# Nanobody design against the Tn916 excisionase

The starting design is a 124-residue nanobody with no reliably predicted position on its target, the excisionase of transposon Tn916 from Negativicutes. All structures and outcomes here are computed, and none has been tested in the laboratory.

Target sequence: MKEQSQKLPLNQRFTLTLKEASQYFHIGEKKLRKMAAEDPGAGFLIHNGRKVLIIREEFEQFLRQTSCI

Starting nanobody: ELQLVESGGGLVQAGGSLTVSCAASGRTISDFVMGWSRQAPGKERELVAGISRDGRTYYADSVKGRFTISRDNAKNTLYLQMNSLKPEDTAMYYCAAPGARSGKYYGGTFGGYWGQGTQVTVSG

Co-folded model of the target and the binder:
């Protein structure tokens, strides 16, 4: 699922892996995984088989609306 | 309340083309990140195409070069043009508007919006 990481900076990707989202948003991978486990239907998540991806734009919006995660 | 209704699915021969549509009502689709997901029997749901609010597009590797996502804001409709269809493209196709916009619209947080789906079956 990894995009052309060298050609697209993280702020221009549609989806991010949990590792990429951790890097981009400065949130630990374990925390992101916990968030995904606690709300699997969250609008910023995509479940691609067992793989969990984050929709970058939606997670940015989520963080702006949420002061504590 | 955003409501999504998919249409345009059907039976098509391998190598053929099909366009599925997603008519939206209640809200303007340009306010949302939109996408198409699919789920084949016995498989997990898979995002195949997405379009950001500013029009940047995403395609899964399995469909890149064959599928094109687009939207018509005047018609409030999202499209997926599928070319060079293969039997493995057989699935229920769902349009979705994941993500939170307003507290009222997403009431309890980050539930997405999905239509009922439209079945695409590729024979051959």
């Amino acid at each position: 699922m990894k995009e052309q990481s060298q050609k697209l900076p993280l702020n221009q990707r549609f989806t991010l892996t949990l590792k990429e989202a951790s890097q981009y948003f400065h949130i630990g991978e374990k925390k992101l995984r916990k968030m995904a486990a606690e709300d699997p239907g969250a609008g910023f998540l995509i479940h691609n088989g067992r793989k969990v991806l984050i929709i970058r734009e939606e997670f940015e919006q989520f963080l702006r609306q949420t002061s504590c995660i | 309340e955003l409501q999504l209704v998919e249409s345009g699915g059907g039976l098509v021969q391998a190598g053929g083309s099909l366009t599925v549509s997603c008519a939206a009502s209640g809200r303007t689709i340009s306010d949302f990140v939109m996408g198409w997901s699919r789920q084949a029997p016995g498989k997990e749901r898979e995002l195949v195409a997405g379009i950001s609010r500013d029009g940047r597009t995403y395609y899964a590797d399995s469909v890149k070069g064959r599928f094109t996502i687009s939207r018509d804001n005047a018609k409030n409709t999202l499209y997926l043009q599928m070319n060079s269809l293969k039997p493995e493209d057989t699935a229920m196709y769902y349009c979705a508007a994941p993500g939170a916009r307003s507290g009222k619209y997403y009431g309890g947080t980050f539930g997405g919006y999905w239509g009922q789906g439209t079945q695409v079956t590729v024979s051959g």

Numbering runs sequentially along each chain, not by an antibody scheme. Mutations are always in the nanobody, and each variant is built on and compared with the baseline, the best design so far.

1. Q: What does R53K+Y58H do in CDR2, where neither original residue has a defined partner? A: The prediction is about level. Keeping the positive charge at 53 and shrinking the ring at 58 leaves the nanobody unplaced.

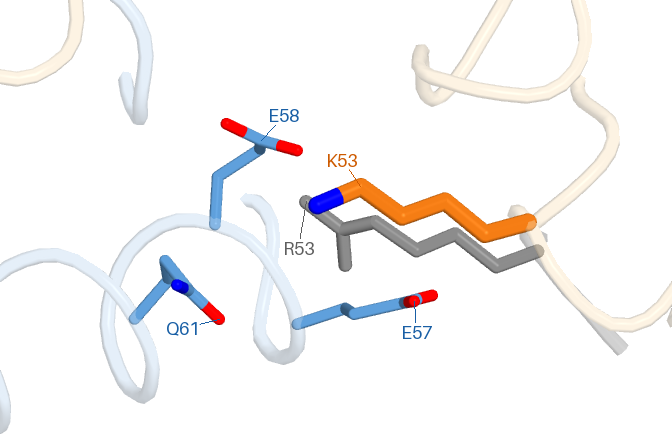
R53K near target Glu57, Glu58 and Gln61, with the old side chain gray, the new one orange and target residues blue. In every panel, a dashed line is a polar contact in that particular model; the text follows the consensus of the predictions, so the two can differ.

2. Q: How does R56L fare, replacing a CDR2 arginine of uncertain contacts with a hydrophobic side chain? A: It is predicted to bind about as well as the baseline, still without a settled position.

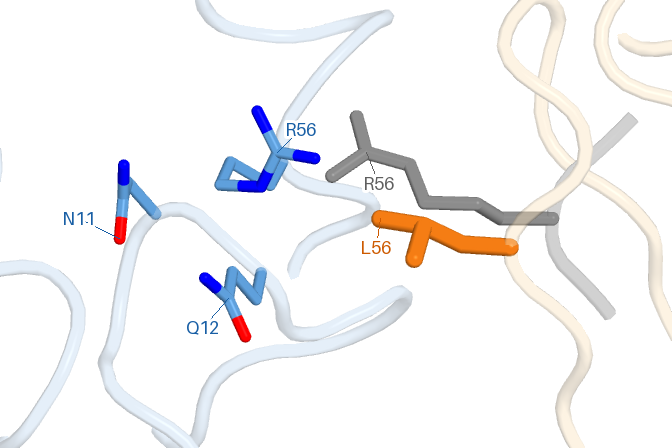
R56L near target Asn11, Gln12 and Arg56.

3. Q: What if V33R+R53N moves a positive charge from CDR2 to CDR1 of the unplaced nanobody? A: This variant comes out behind in the prediction. There are no dependable contacts to explain why.

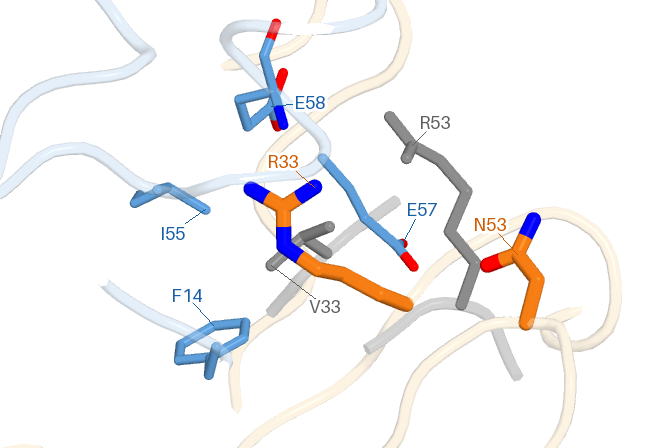
V33R+R53N near target Phe14, Ile55, Glu57 and Glu58.

4. Q: What about A100Y+F110L, adding one aromatic ring and removing another at CDR3 sites with no defined partners? A: The prediction hardly moves, and the baseline stays. Tyr100 finds no consistent contact, while Leu110 only grazes target Pro40 and His47.

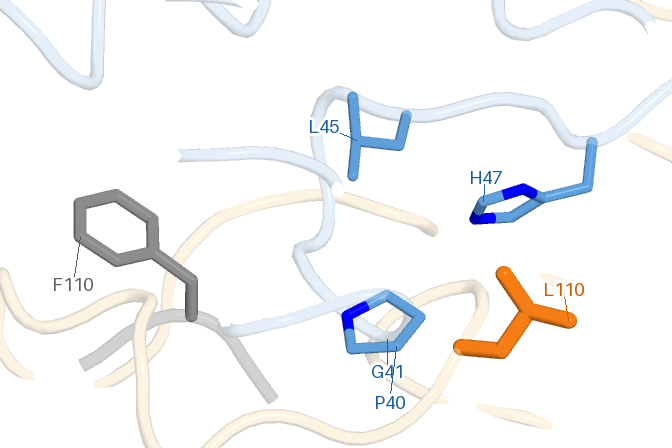
F110L near target Pro40, Gly41, Leu45 and His47.

5. Q: How does V33K+G99Y do, adding charge to CDR1 and bulk to CDR3? A: It is predicted to bind worse. Neither design docks reliably, so the cause is unclear.

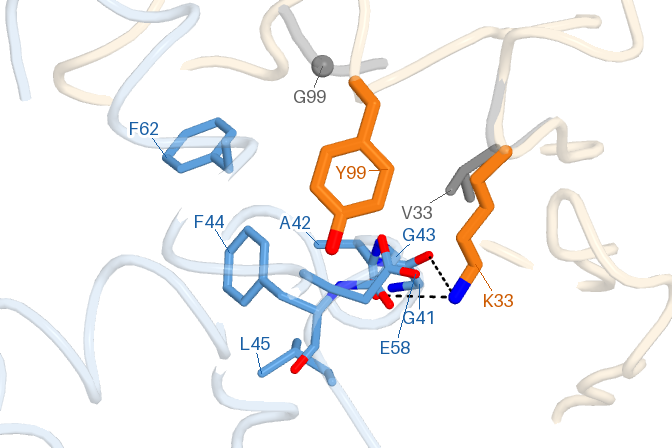
V33K+G99Y near target Gly43, Phe44, Glu58 and Phe62.

6. Q: What follows from S52K+Y58H, a long cation and a smaller ring in the still unplaced CDR2? A: The pair falls behind in the prediction, with no settled interface to suggest a reason.

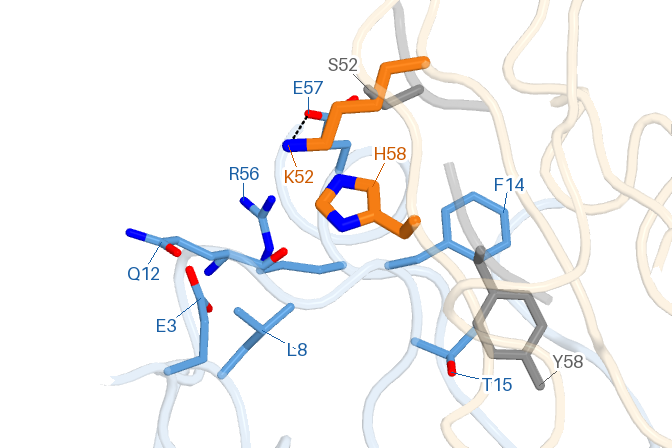
S52K+Y58H near target Gln12, Phe14, Arg56 and Glu57.

7. Q: What if M34I+G99R puts a branched residue in CDR1 and an arginine in CDR3, where contacts are likewise undefined? A: Predicted binding is about the same and placement remains uncertain. The starting design is still the baseline.

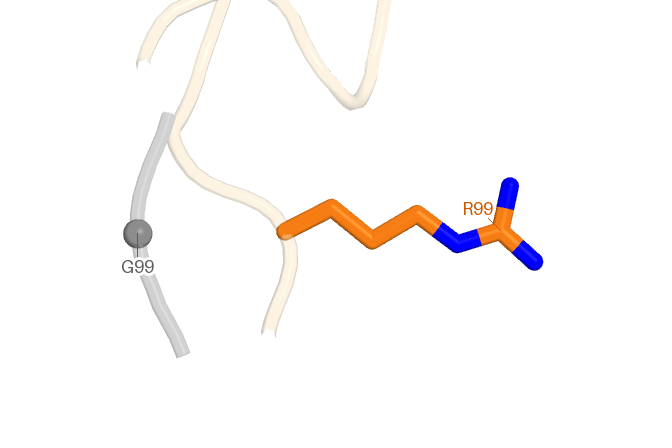
G99R, with no target residue close enough to be drawn.

8. Q: How does R56L+P98Y fare, pairing the CDR2 leucine with a tyrosine in place of a CDR3 proline that has no defined partner? A: It comes out ahead in the prediction and becomes the baseline. The nanobody now has a definite position: Tyr98 rests against target Ile46 and Ile55, and Leu56 brushes target Gln12, Arg13, Phe14 and Arg56. Since R56L alone made little difference, the tyrosine probably drives the gain by covering these two hydrophobic strand residues, though the leucine may assist.

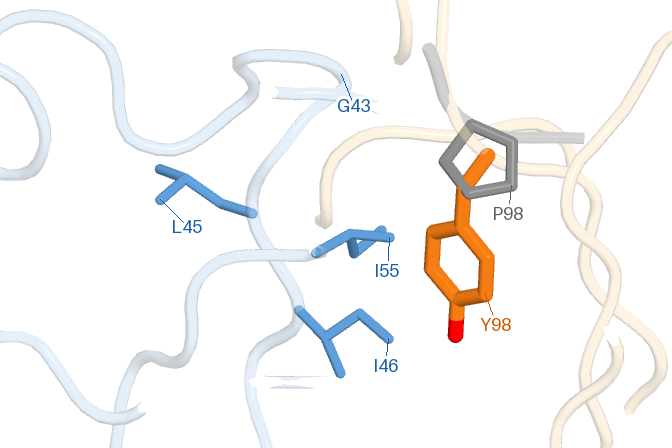
P98Y near target Gly43, Leu45, Ile46 and Ile55.

9. Q: What does Y98T+G111A do, given that Tyr98 covers the target isoleucines and CDR3 Gly111 skims target Gly41, Ala42 and Gly43? A: It is predicted to bind far worse, and the defined placement is lost. Threonine is probably too short to replace the ring, although the alanine may also contribute.

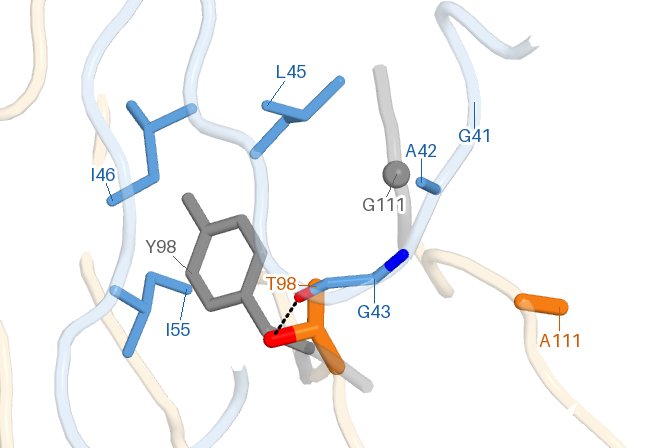
Y98T+G111A near target Gly41, Ala42, Gly43, Ile46 and Ile55.

10. Q: And Y98N alone, exchanging the ring on target Ile46 and Ile55 for a small amide? A: This lands far behind in the prediction, with no reliable docking. The single mutation shows that the baseline depends on Tyr98, likely because a small polar group cannot cover that hydrophobic surface.

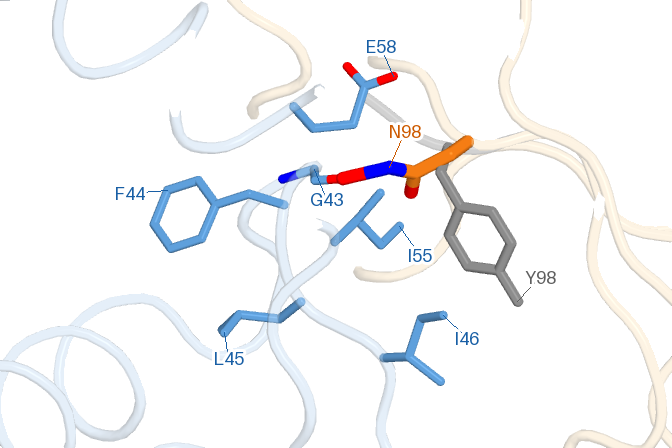
Y98N near target Leu45, Ile46, Ile55 and Glu58.

11. Q: Arg53 forms salt bridges with target Glu57 and Glu58, plus packing and a backbone hydrogen bond with Glu57, while Gly111 skims the target loop around Ala42. What does R53Y+G111L do? A: Predicted binding is far worse, and the nanobody loses its settled position. Lost charge pairing, crowding by leucine, or both could be responsible.

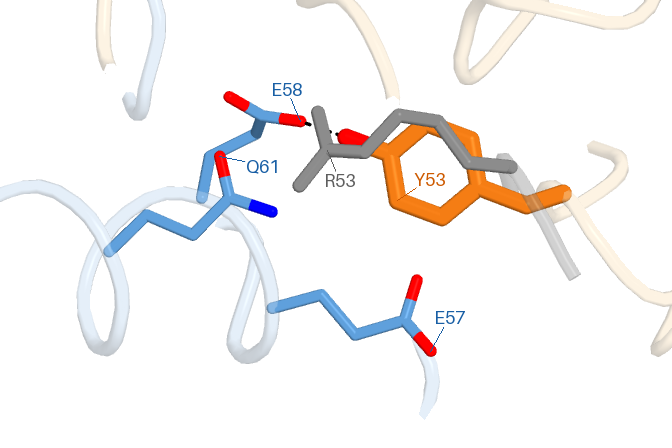
R53Y near target Glu57, Glu58 and Gln61.

12. Q: What about G50F+Y98K, where CDR2 Gly50 grazes target Phe14 and Tyr98 lies on the isoleucine pair? A: The variant comes out behind in the prediction and cannot be placed reliably. Lysine's charge plausibly suits the hydrophobic patch poorly, but its effect cannot be separated from the added bulk at 50.

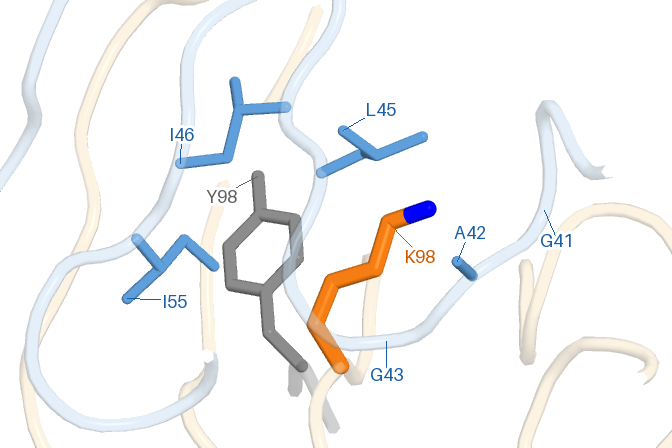
Y98K near target Gly43, Leu45, Ile46 and Ile55.

13. Q: In CDR3, Tyr106 lightly meets target Asp39 and Phe44, and Phe110 leans on target His47. How does Y106W+F110N fare? A: It draws level in the prediction and is not kept. Trp106 packs against target Phe44 and Phe62, while Asn110 only brushes target Gly41. Packing gained at one site may offset packing lost at the other.

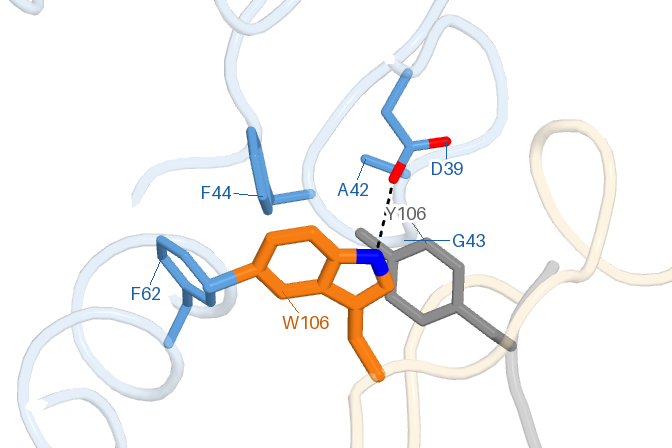
Y106W near target Asp39, Phe44 and Phe62.

14. Q: What does V33T do in CDR1, where valine sits against target Phe14, Ile55 and Glu58? A: It is predicted to bind better and joins the baseline. Thr33 still packs against Phe14 and Glu58 and adds a hydrogen bond to that glutamate. Nanobody Ser52 gains a hydrogen bond to target Glu57, as Arg53 loses its packing and salt bridge there. A hydroxyl on a valine-sized side chain seems to suit this border between hydrophobic and acidic surfaces.

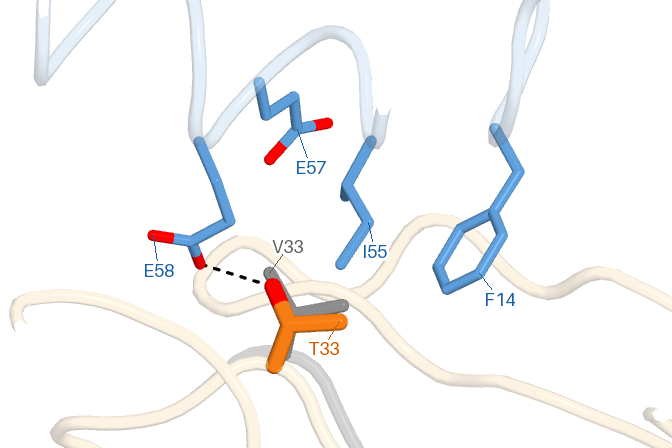
V33T near target Phe14, Ile55, Glu57 and Glu58.

15. Q: In CDR2, Ile51 grazes target Phe14, and Asp54 lies near the similarly charged target Glu57. What comes of I51Y+D54R? A: The pair comes out ahead in the prediction and is carried forward. Tyr51 still only grazes Phe14, but Arg54 packs against Glu57 and forms salt bridges with it and target Glu60. Turning repulsion into attraction along this acidic helix is the likelier explanation, although neither mutation is tried alone. As possible costs, Arg54 sits near the positive target Arg56, and Arg53 loses a hydrogen bond to target Gln61.

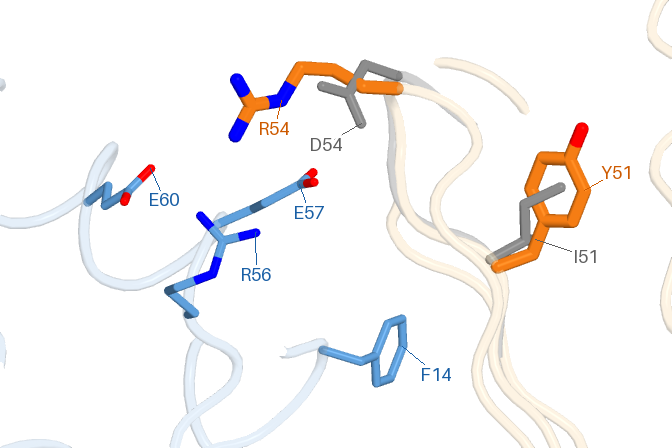
I51Y+D54R near target Phe14, Arg56, Glu57 and Glu60.

16. Q: What if T33Q lengthens the residue that touches target Phe14 and hydrogen bonds to target Glu58? A: It is predicted to bind worse, so threonine stays. Gln33 packs against target Phe14, Ile55 and Glu58 and hydrogen bonds to Glu57 and Glu58, while Arg53 regains its bond to target Gln61. However, nanobody Leu56 loses its packing against Phe14. The longer side chain may shift the neighbouring loop enough to outweigh the extra bonds.

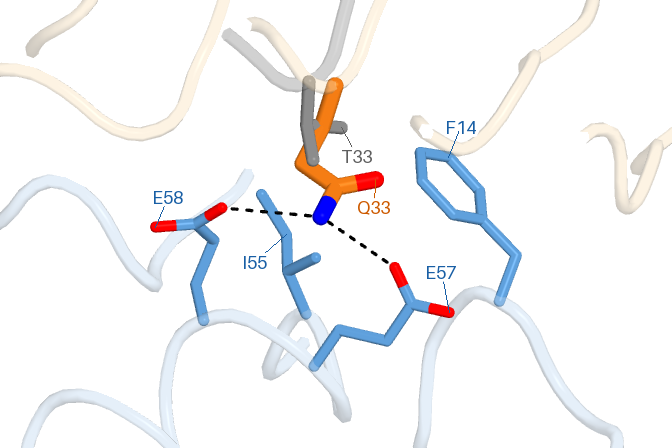
T33Q near target Phe14, Ile55, Glu57 and Glu58.

17. Q: How does F32Y+G111Q do, when CDR1 Phe32 has no consistent partner and Gly111 skims target Pro40 and Gly41? A: It comes out ahead in the prediction and becomes the baseline. Tyr32 merely brushes target Glu58, and Gln111 target Gly41. Elsewhere, Thr33 gains a backbone hydrogen bond to Glu58, nanobody Tyr105 gains packing and a backbone-to-backbone bond with target Gly43, and Arg54 loses its salt bridge to target Glu57. The benefit may come indirectly from how the loops settle, and neither mutation can be credited alone.

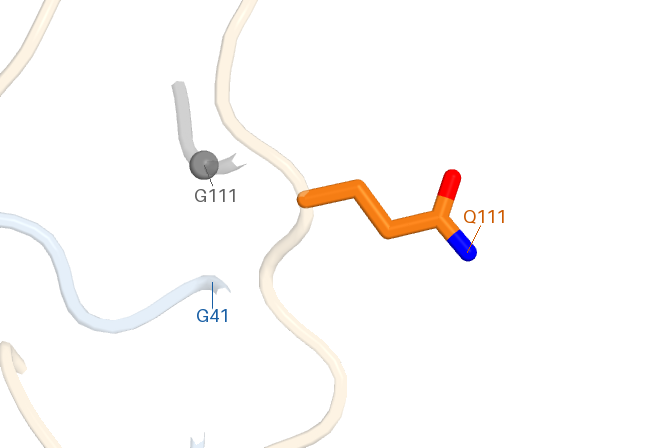
G111Q near target Gly41.

The best design overall is variant 17, which carries F32Y+V33T+I51Y+D54R+R56L+P98Y+G111Q. It is predicted to bind far better than the start, with a confidently modelled interface.

Final nanobody: ELQLVESGGGLVQAGGSLTVSCAASGRTISDYTMGWSRQAPGKERELVAGYSRRGLTYYADSVKGRFTISRDNAKNTLYLQMNSLKPEDTAMYYCAAYGARSGKYYGGTFQGYWGQGTQVTVSG

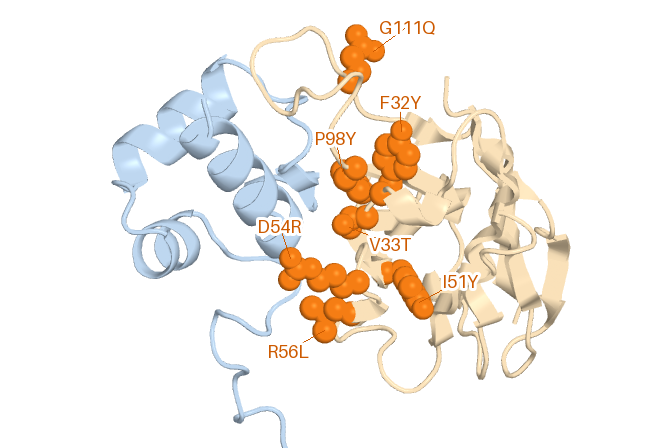
The whole final complex, with the target pale blue, the nanobody pale orange and side chains that differ from the start as orange spheres.

What does this target want from a binder? The predictions favor a large aromatic residue at nanobody position 98, where tyrosine covers target Ile46 and Ile55. They also favor a compact hydrogen bond donor at 33, facing target Glu58, and arginines at 53 and 54 beside the acidic helix, although the evidence for those arginines comes from paired mutations.

Other contacts complete the modelled interface. Nanobody Thr33, Ser52, Leu56 and Tyr58 gather around target Phe14. The rings of nanobody Tyr105 and Tyr106 lie against target Phe44 and Phe62, and tryptophan appears tolerated at 106. The CDR3 backbone bonds to target Gly43 and Asp39, while framework Glu44, Arg45 and Leu47 meet the target stretch from Ile46 to Arg50.

The predictions disfavor small polar or charged replacements for Tyr98, long side chains at 33 and, more tentatively, an acid at 54 or loss of the positive charge at 53. Extra hydrogen bonds alone do not ensure better predicted binding, particularly when nearby packing is lost.